Stepwise mutation of a nanobody against a glycerol-3-phosphate regulon repressor

The target was the glycerol-3-phosphate regulon repressor from Alphaproteobacteria.

Target sequence: MWSHERQQRIMDLLESNQKVSTKALSATLGVSRETIRRDLKDMEQKGVLLCVHGGAKPISSIIEPEATFAQRQEQFHDQKQAIGQLACDLIPHNSTCFIDAGTTTLAFARSLAARGNIRVITNSLEISQIINRGHNCDVLLLGGRPHSDVPATYGEMTLSEIDRFLADFAVISPTGLHQNRGATDYELHEAEVARAMMRRARACMMLCNSDKIGAESRVSICRLDEVDHLVTDTLPGGQDIILPRGTVHRANLENVTSPV

Starting nanobody, numbered sequentially along its chain: QVQLQESGGGLVQAGGSLRLSCAASGSDFEFYYPGWYRQAPGKQRELVAAITPNGRTNYANSVKGRFTISRDNAANTVYLQMNSLKPEDTAVYYCNVGSLLRGDGDNRYWGQGTQVTVSS

In silico complex, binder last:
């Protein structure tokens, strides 16, 4: 069993049980207790769980499961389209972008393809297909293994390939963006790809609809001081967020109907 | 790191026109998103117009249809064409640029301002 796959299963078990023991994890996953202990230490250092005597517990006991990818595609469609278009208007022609797999980054990819003149490196099968149809667009689909319901690649091969490239931007769609907890994802393998893309880019742009502002999920991507740009919507009742160093760009829903 | 120089202000009669220019020093101007702000005496500074790297524009409601922002990436310059000027347009006009790229200091840069005065 790959270490990333094993650690993801530890997170899933922890979600179900509030606390898990090293003994129970060893028995369930079929690996030694020393292998589990090493995994738990690594995961604690990454900020995804707390080690306790004989096991681990979640950092927060009230993390809700993430909606499925199909469900997220249907939620907040107009807001995601507006966010995607504003991000596209900000990204200069012929830039090179890492783009992670997400429903908001998918909306961004659609605007980029309609505009053209972009180079994209992505782990998303859907984004790669969309960009490939655009005029004067170049796309590289990162290799690796599919995971869960998101049509994308993940794992050690994906991370290794990211390290070979440099980009102008990393364009990331987090599950939550919180004033104190920073940017988070639900799945460890997603957060690892996002983090690797950020390390290999000249700037980080996060695309996040306003209902995710103030939310947190179970895996850290980064602190807020690592976010150079946030592109979000202007829905009433949305929470404010202050970036220590970056800029917040707010999309106007009235502009959703005219990609230029 | 970026220095901005505004020009083109002055005194004009109501109904007249002025063109403001803002020249930026340095490289990577294509990664900048410039704007014009103004501040009238006793009032807060307000956004007048902004333009994205790819040319999409945004205007304050009070100036729509009268003002036009544009950019020339080859000249590292942003312009504000102001037509049909009114006395309430009297203010100090400031050029502002933000950079999309991560830098070592401020990500936003301001010019010194240029006075625009519209007489009735």
């Amino acid at each position: 069993m790959w270490s990333h796959e094993r650690q993801q299963r530890i997170m899933d078990l922890l979600e179900s049980n509030q606390k898990v023991s090293t003994k129970a994890l060893s028995a369930t996953l079929g690996v030694s207790r020393e292998t589990i202990r090493r995994d738990l230490k690594d995961m604690e250092q990454k900020g995804v769980l707390l080690c306790v005597h004989g096991g681990a517990k979640p950092i927060s006991s009230i993390i809700e499961p993430e909606a499925t990818f199909a469900q997220r595609q249907e939620q907040f469609h107009d807001q995601k389209q507006a966010i995607g278009q504003l991000a596209c208007d900000l990204i200069p022609h012929n830039s090179t972008c890492f783009i992670d797999a997400g429903t908001t980054t998918l909306a961004f990819a659609r605007s980029l393809a309609a505009r053209g003149n972009i180079r994209v490196i992505t782990n998303s099968l859907e984004i790669s297909q969309i960009i490939n149809r655009g005029h004067n667009c170049d796309v590289l689909l990162l290799g690796g293994r599919p995971h869960s319901d998101v049509p994308a690649t993940y794992g050690e091969m994906t991370l290794s390939e990211i390290d070979r490239f440099l980009a102008d931007f990393a364009v990331i769609s987090p599950t939550g963006l919180h004033q104190n907890r920073g940017a988070t994802d639900y799945e460890l393998h997603e957060a690892e790809v996002a983090r690797a893309m950020m390390r290999r880019a000249r700037a980080c742009m996060m695309l996040c609809n306003s209902d995710k502002i103030g939310a947190e999920s179970r895996v850290s991507i980064c602190r807020l001081d690592e976010v150079d740009h946030l592109v979000t919507d202007t829905l009433p009742g949305g929470q404010d967020i202050i970036l220590p160093r970056g800029t917040v760009h707010r999309a106007n829903l009235e502009n959703v109907t005219s990609p230029v | 790191q970026v220095q901005l120089q505004e020009s083109g202000g002055g005194l004009v009669q109501a109904g007249g026109s002025l063109r403001l220019s803002c020249a930026a020093s340095g490289s990577d101007f294509e990664f900048y998103y410039p704007g014009w702000y103004r501040q009238a005496p006793g009032k807060q500074r307000e956004l007048v117009a902004a333009i994205t790297p790819n040319g999409r524009t945004n205007y304050a409601n009070s100036v729509k249809g009268r003002f036009t922002i544009s950019r020339d990436n080859a000249a590292n310059t942003v312009y504000l064409q102001m037509n049909s000027l009114k006395p309430e347009d009297t203010a100090v006009y400031y050029c502002n640029v933000g950079s999309l790229l991560r830098g070592d200091g401020d990500n936003r840069y301001w010019g010194q301002g240029t006075q625009v005065t519209v007489s009735s």

All structures, and the effect of every mutation, were predicted computationally rather than measured.

Round 1 tested N54K in the nanobody's CDR2, and the variant was predicted to bind far less strongly than the starting design. N54 had hydrogen-bonded to the target backbone at C88, D89, I91 and H93 and rested against H93. With lysine, the complex could not be modelled reliably. A long, charged side chain was probably a poor fit so close to the target's main chain. The starting design remained the incumbent.

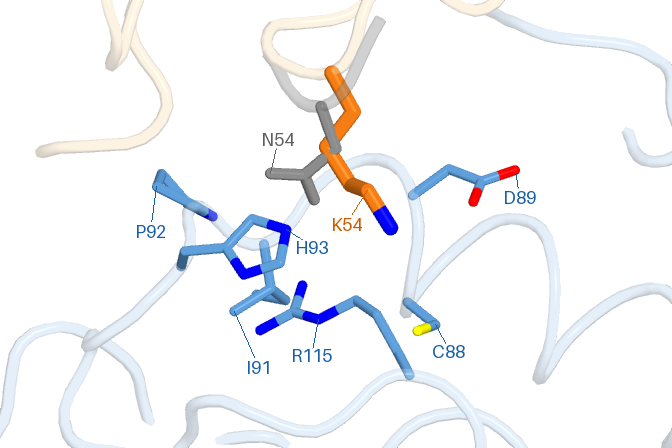
N54K with target residues C88, D89, I91, P92, H93 and R115, showing the old side chain in gray, the new one in orange and the target's residues in blue. Each close-up shows one of several predicted models, with close polar atoms joined by dashes; only those that persist from model to model count as bonds in the text.

In round 2, predicted affinity following D28E in CDR1 turned out higher. Both residues formed a salt bridge with target R202, so the contacts alone did not explain the gain. The extra methylene of glutamate may have let the charges meet more comfortably. D28E was carried forward.

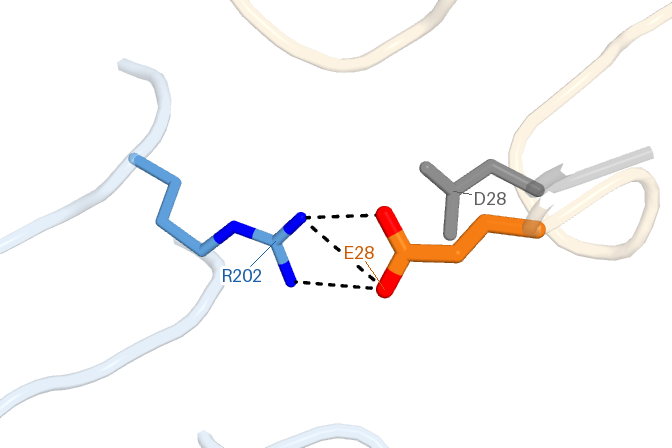
D28E beside target residue R202.

Round 3 introduced S99R in CDR3 and gave a greatly improved binder by prediction. Arginine, like serine, only grazed target H229, and the differences lay elsewhere. Nanobody N54 came to rest against target R115, and N107 gained a hydrogen bond to the backbone of target R245. Meanwhile, nanobody Y33 lost its hydrogen bond to target T247, and L100 stopped packing against target H229. The benefit was therefore probably indirect, perhaps through the conformation of CDR3. S99R joined the incumbent.

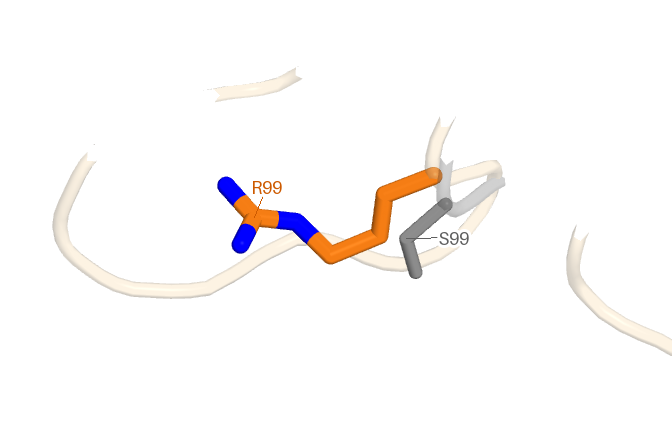
S99R, with no target residue near enough to be drawn.

The mutation in round 4, N54D, greatly weakened the modelled interaction. The incumbent's N54 hydrogen-bonded to the target backbone at C88, I91 and H93 and lay against D89, H93 and R115, whereas the variant had no dependable placement. Aspartate matches asparagine in size, but it lacks the amide hydrogen-bond donor and would bring a negative charge close to D89. Together with N54K, this suggested that the site tolerated neither charge. The mutation was dropped.

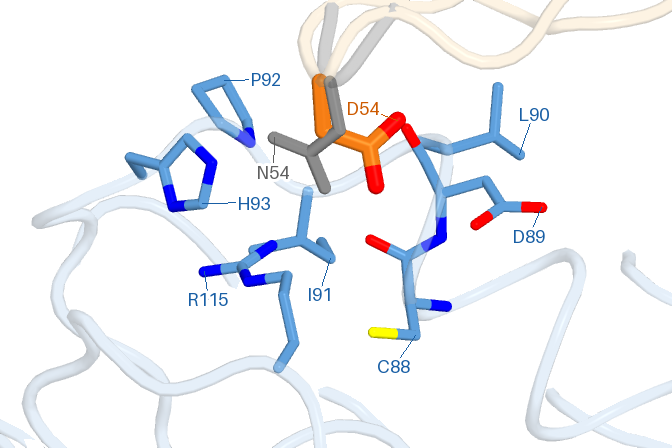
N54D, with the variant superimposed on the earlier design's pose, beside target residues C88 through H93 and R115.

Round 5 combined L101I/N107L in CDR3, and expected affinity was lowered relative to the incumbent. I101 kept the leucine's contacts with target F169 and R202. L107, unable to hydrogen-bond through its side chain, gave up the bond to the target R245 backbone and merely brushed that residue. Nanobody Y33 gained contact with target L90, while N54 lost target R115 and L100 lost target P92. The missing hydrogen bond was a plausible cause, but the two mutations were not separated, and neither was kept.

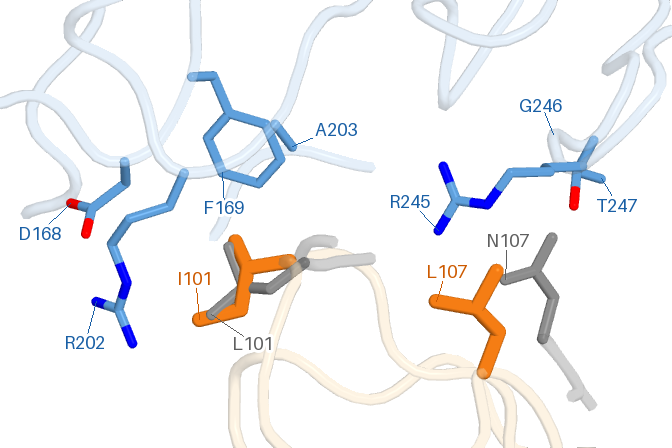
L101I/N107L with target residues including F169, R202 and R245.

In round 6, computed affinity after L101F was sharply reduced. The ring retained target F169 and R202 and also reached D168 and A203, but the nanobody shifted. Its Y33 gained contacts with target H229 and T247, while E28 lost the salt bridge to R202 and F31 came away from target D168 and F169. The larger side chain appeared to gain its contacts by displacing CDR1. L101 was retained.

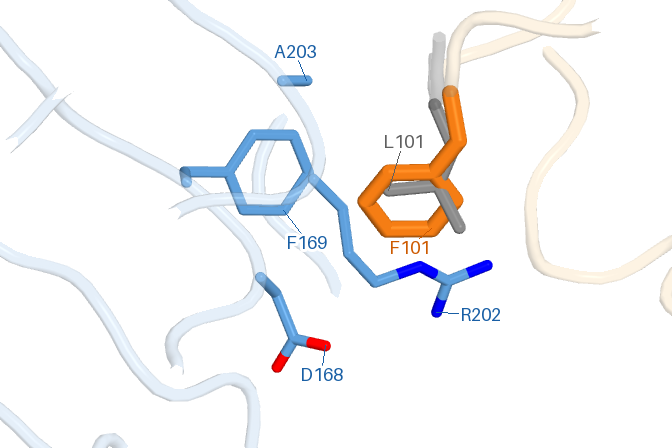
L101F among target residues D168, F169, R202 and A203.

Round 7 tested N54G/G98L, and the variant was predicted to bind more strongly than the incumbent. With no side chain, G54 used its own backbone to hydrogen-bond with the backbone of target D89 and with H93. In CDR3, L98 packed against target T247, where glycine had made no lasting contact. Nanobody Y33 exchanged target H249 for L90, and L100 exchanged target L90 and P92 for H229. Glycine may have allowed a close approach without the charge of lysine or aspartate, while leucine added contact surface. Neither could be credited alone, and both were carried forward.

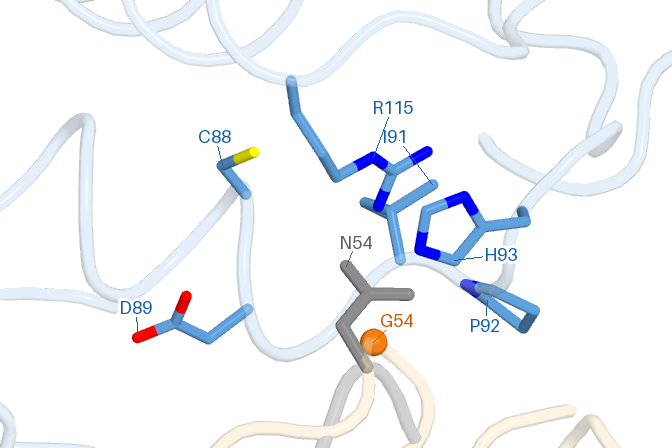
N54G beside target residues C88, D89, I91, P92, H93 and R115.

In round 8, predicted affinity following F31T/G103N turned out much lower. F31, in CDR1, had lain against target P92, D168 and F169, whereas threonine made no persistent contact. G103, in CDR3, had hydrogen-bonded through its backbone to target R245, but N103 only skimmed target D89, with the nanobody now in a different pose. Losing the ring, losing the glycine's flexibility, or both could have been responsible. The incumbent stood.

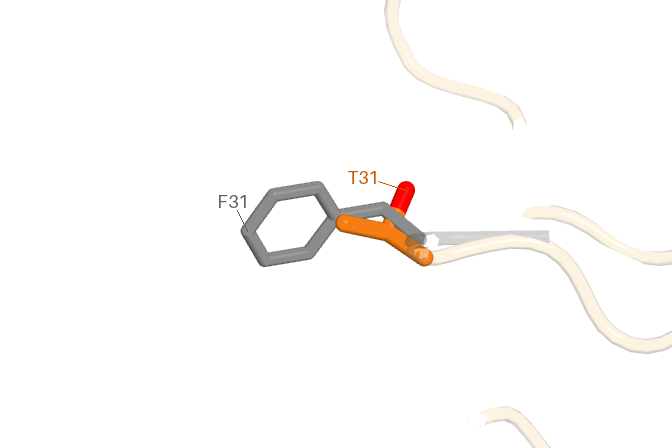
F31T, with the old nanobody superimposed on the new pose and no target residue near enough to be drawn.

Round 9 introduced F31L alone and gave a severely impaired binder by prediction. Leucine still touched target P92 but not D168 or F169. The E28 salt bridge, the G54 hydrogen bond to target H93 and the packing of L100 against target H229 were also lost, despite a few new contacts from nanobody Y33, L100 and L101. Hydrophobicity alone seemed insufficient here, where a flat ring could span the patch. F31 was retained.

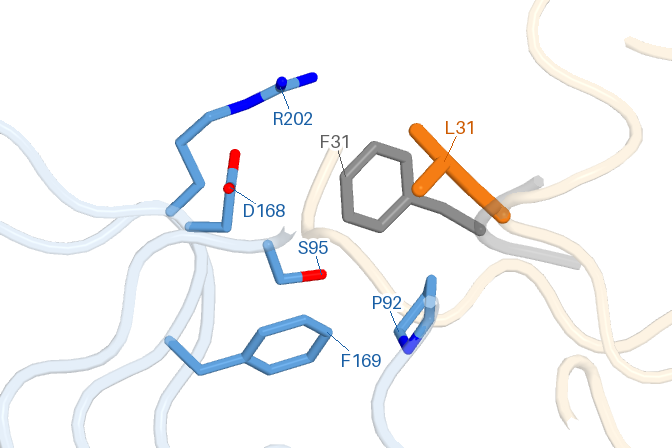
F31L with target residues P92, S95, D168, F169 and R202.

The CDR1 mutations in round 10, F31W/Y33F, weakened the modelled interaction. W31 kept the phenylalanine's partners and added target S95, while F33 kept target L90 and added P259. However, nanobody G54 lost its hydrogen bond to target H93. The bulkier indole may have nudged CDR2 away, although this round could not distinguish the two mutations. The pair was discarded.

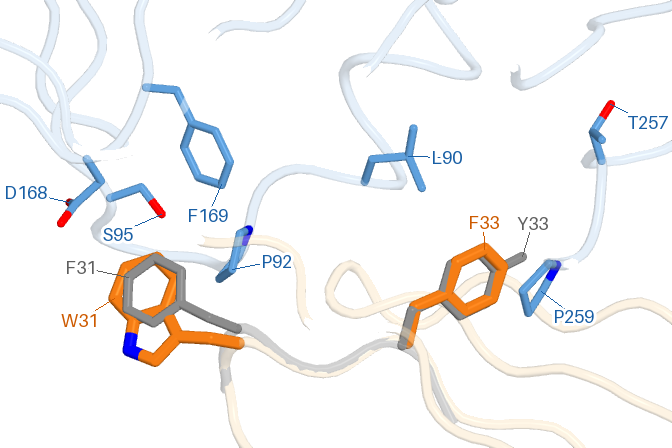
F31W/Y33F with target residues including L90, P92, S95, D168, F169 and P259.

Round 11 combined F31Y/P53A, and expected affinity was lowered relative to the incumbent. Y31 preserved the ring's packing and added hydrogen bonds to target S95 and D168, and nanobody L101 also reached D168. In CDR2, A53 kept target P92 but lost the proline's contact with L90, and G54 again lost its bond to H93. Removing proline may have loosened the loop, or the new hydroxyl may have been costly to bury. Neither mutation was kept.

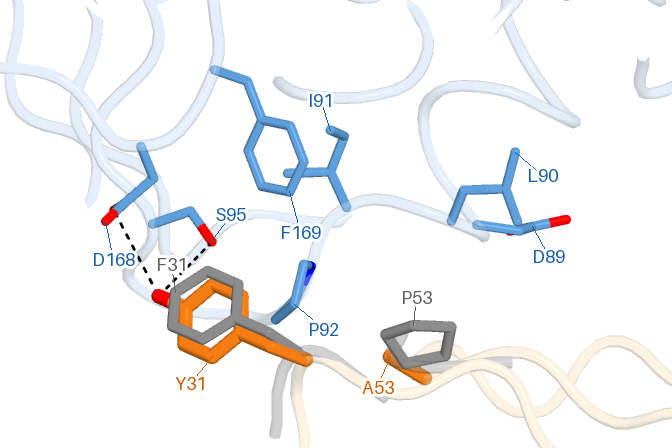
F31Y/P53A with target residues including L90, P92, S95, D168 and F169.

In round 12, computed affinity after L101T was sharply reduced. Leucine had packed against target F169 and R202, but threonine held no stable contact and the nanobody shifted. G54 lost its bond to H93, and nanobody R102 no longer packed against target D228. Taken with the phenylalanine and isoleucine variants, this suggested a site that favored a nonpolar side chain of leucine's size and shape. L101 stayed.

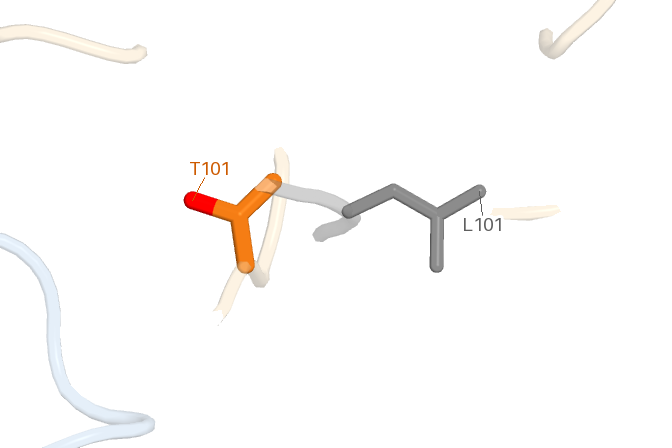
L101T, with the old nanobody superimposed on the new pose and no target residue near enough to be drawn.

Round 13 tested L98Q, and the variant was predicted to bind about as strongly as the incumbent. Glutamine replaced the packing against target T247 with a hydrogen bond to the same residue, and nanobody E30 gained contact with target P92. Threonine offers both a methyl and a hydroxyl group, which may explain why either partner served. The incumbent kept L98.

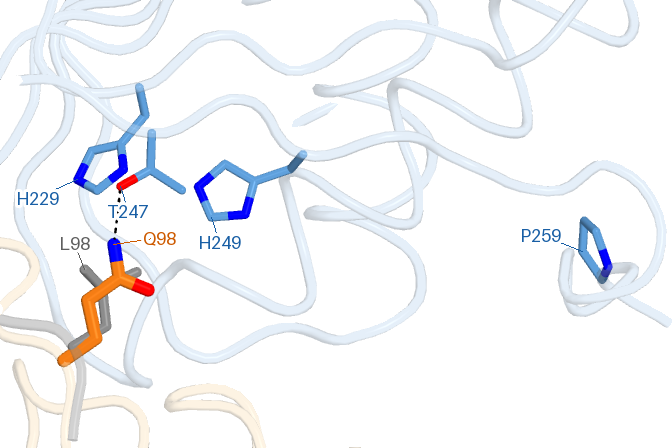
L98Q with target residues H229, T247, H249 and P259.

In round 14, predicted affinity following Y33F alone turned out essentially unchanged. The ring still lay against target L90 and also reached P259. Nanobody E30, Y37 and R108 picked up contacts with target P92, V260 and the P259 backbone, respectively, without evident benefit. The hydroxyl thus seemed dispensable, which pointed to F31W as the likelier cause of the decline in round 10. Y33F was not adopted.

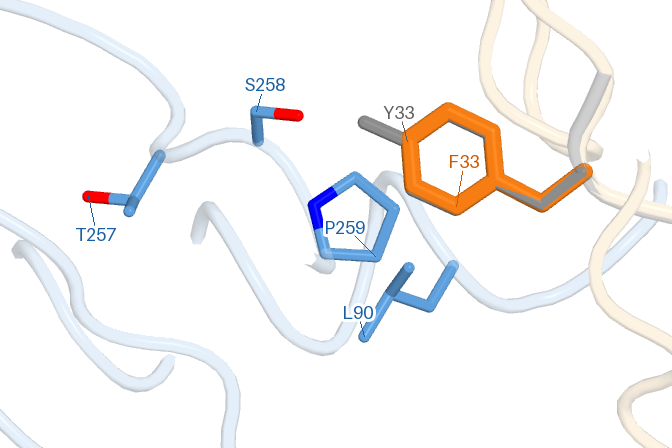
Y33F with target residues L90, T257, S258 and P259.

The best design overall was the round 7 variant, D28E/N54G/G98L/S99R. It had a confidently modelled interface and was predicted to bind far more strongly than the starting nanobody.

Final sequence: QVQLQESGGGLVQAGGSLRLSCAASGSEFEFYYPGWYRQAPGKQRELVAAITPGGRTNYANSVKGRFTISRDNAANTVYLQMNSLKPEDTAVYYCNVLRLLRGDGDNRYWGQGTQVTVSS

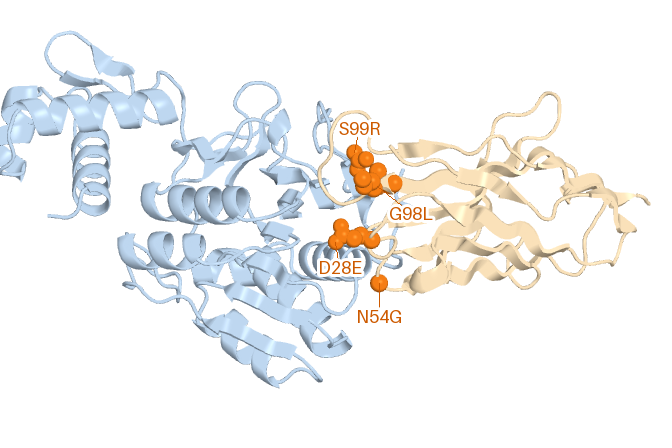
The final complex, with the target in pale blue, the nanobody in pale orange and the side chains that differ from the start as orange spheres.

Against this target, the predictions favored phenylalanine at nanobody position 31 and leucine at 101, both packed against target F169, with P53 over target L90 and P92 and L100 against F169 and H229. Charged contacts flanked this core: nanobody E28 with target R202, R56 with D89 and R102 with D228, although only position 28 was varied. Position 54 suited glycine or asparagine, hydrogen-bonded to the target's loop around H93, while G103 and N107 held target R245. Arginine was preferred to serine at 99 despite little direct contact. Position 98 accepted leucine or glutamine, and 33 accepted tyrosine or phenylalanine. The predictions disfavored a charge at 54, a smaller or larger side chain at 31 or 101, and added contacts that came at the expense of the E28 salt bridge or the G54 hydrogen bond to H93.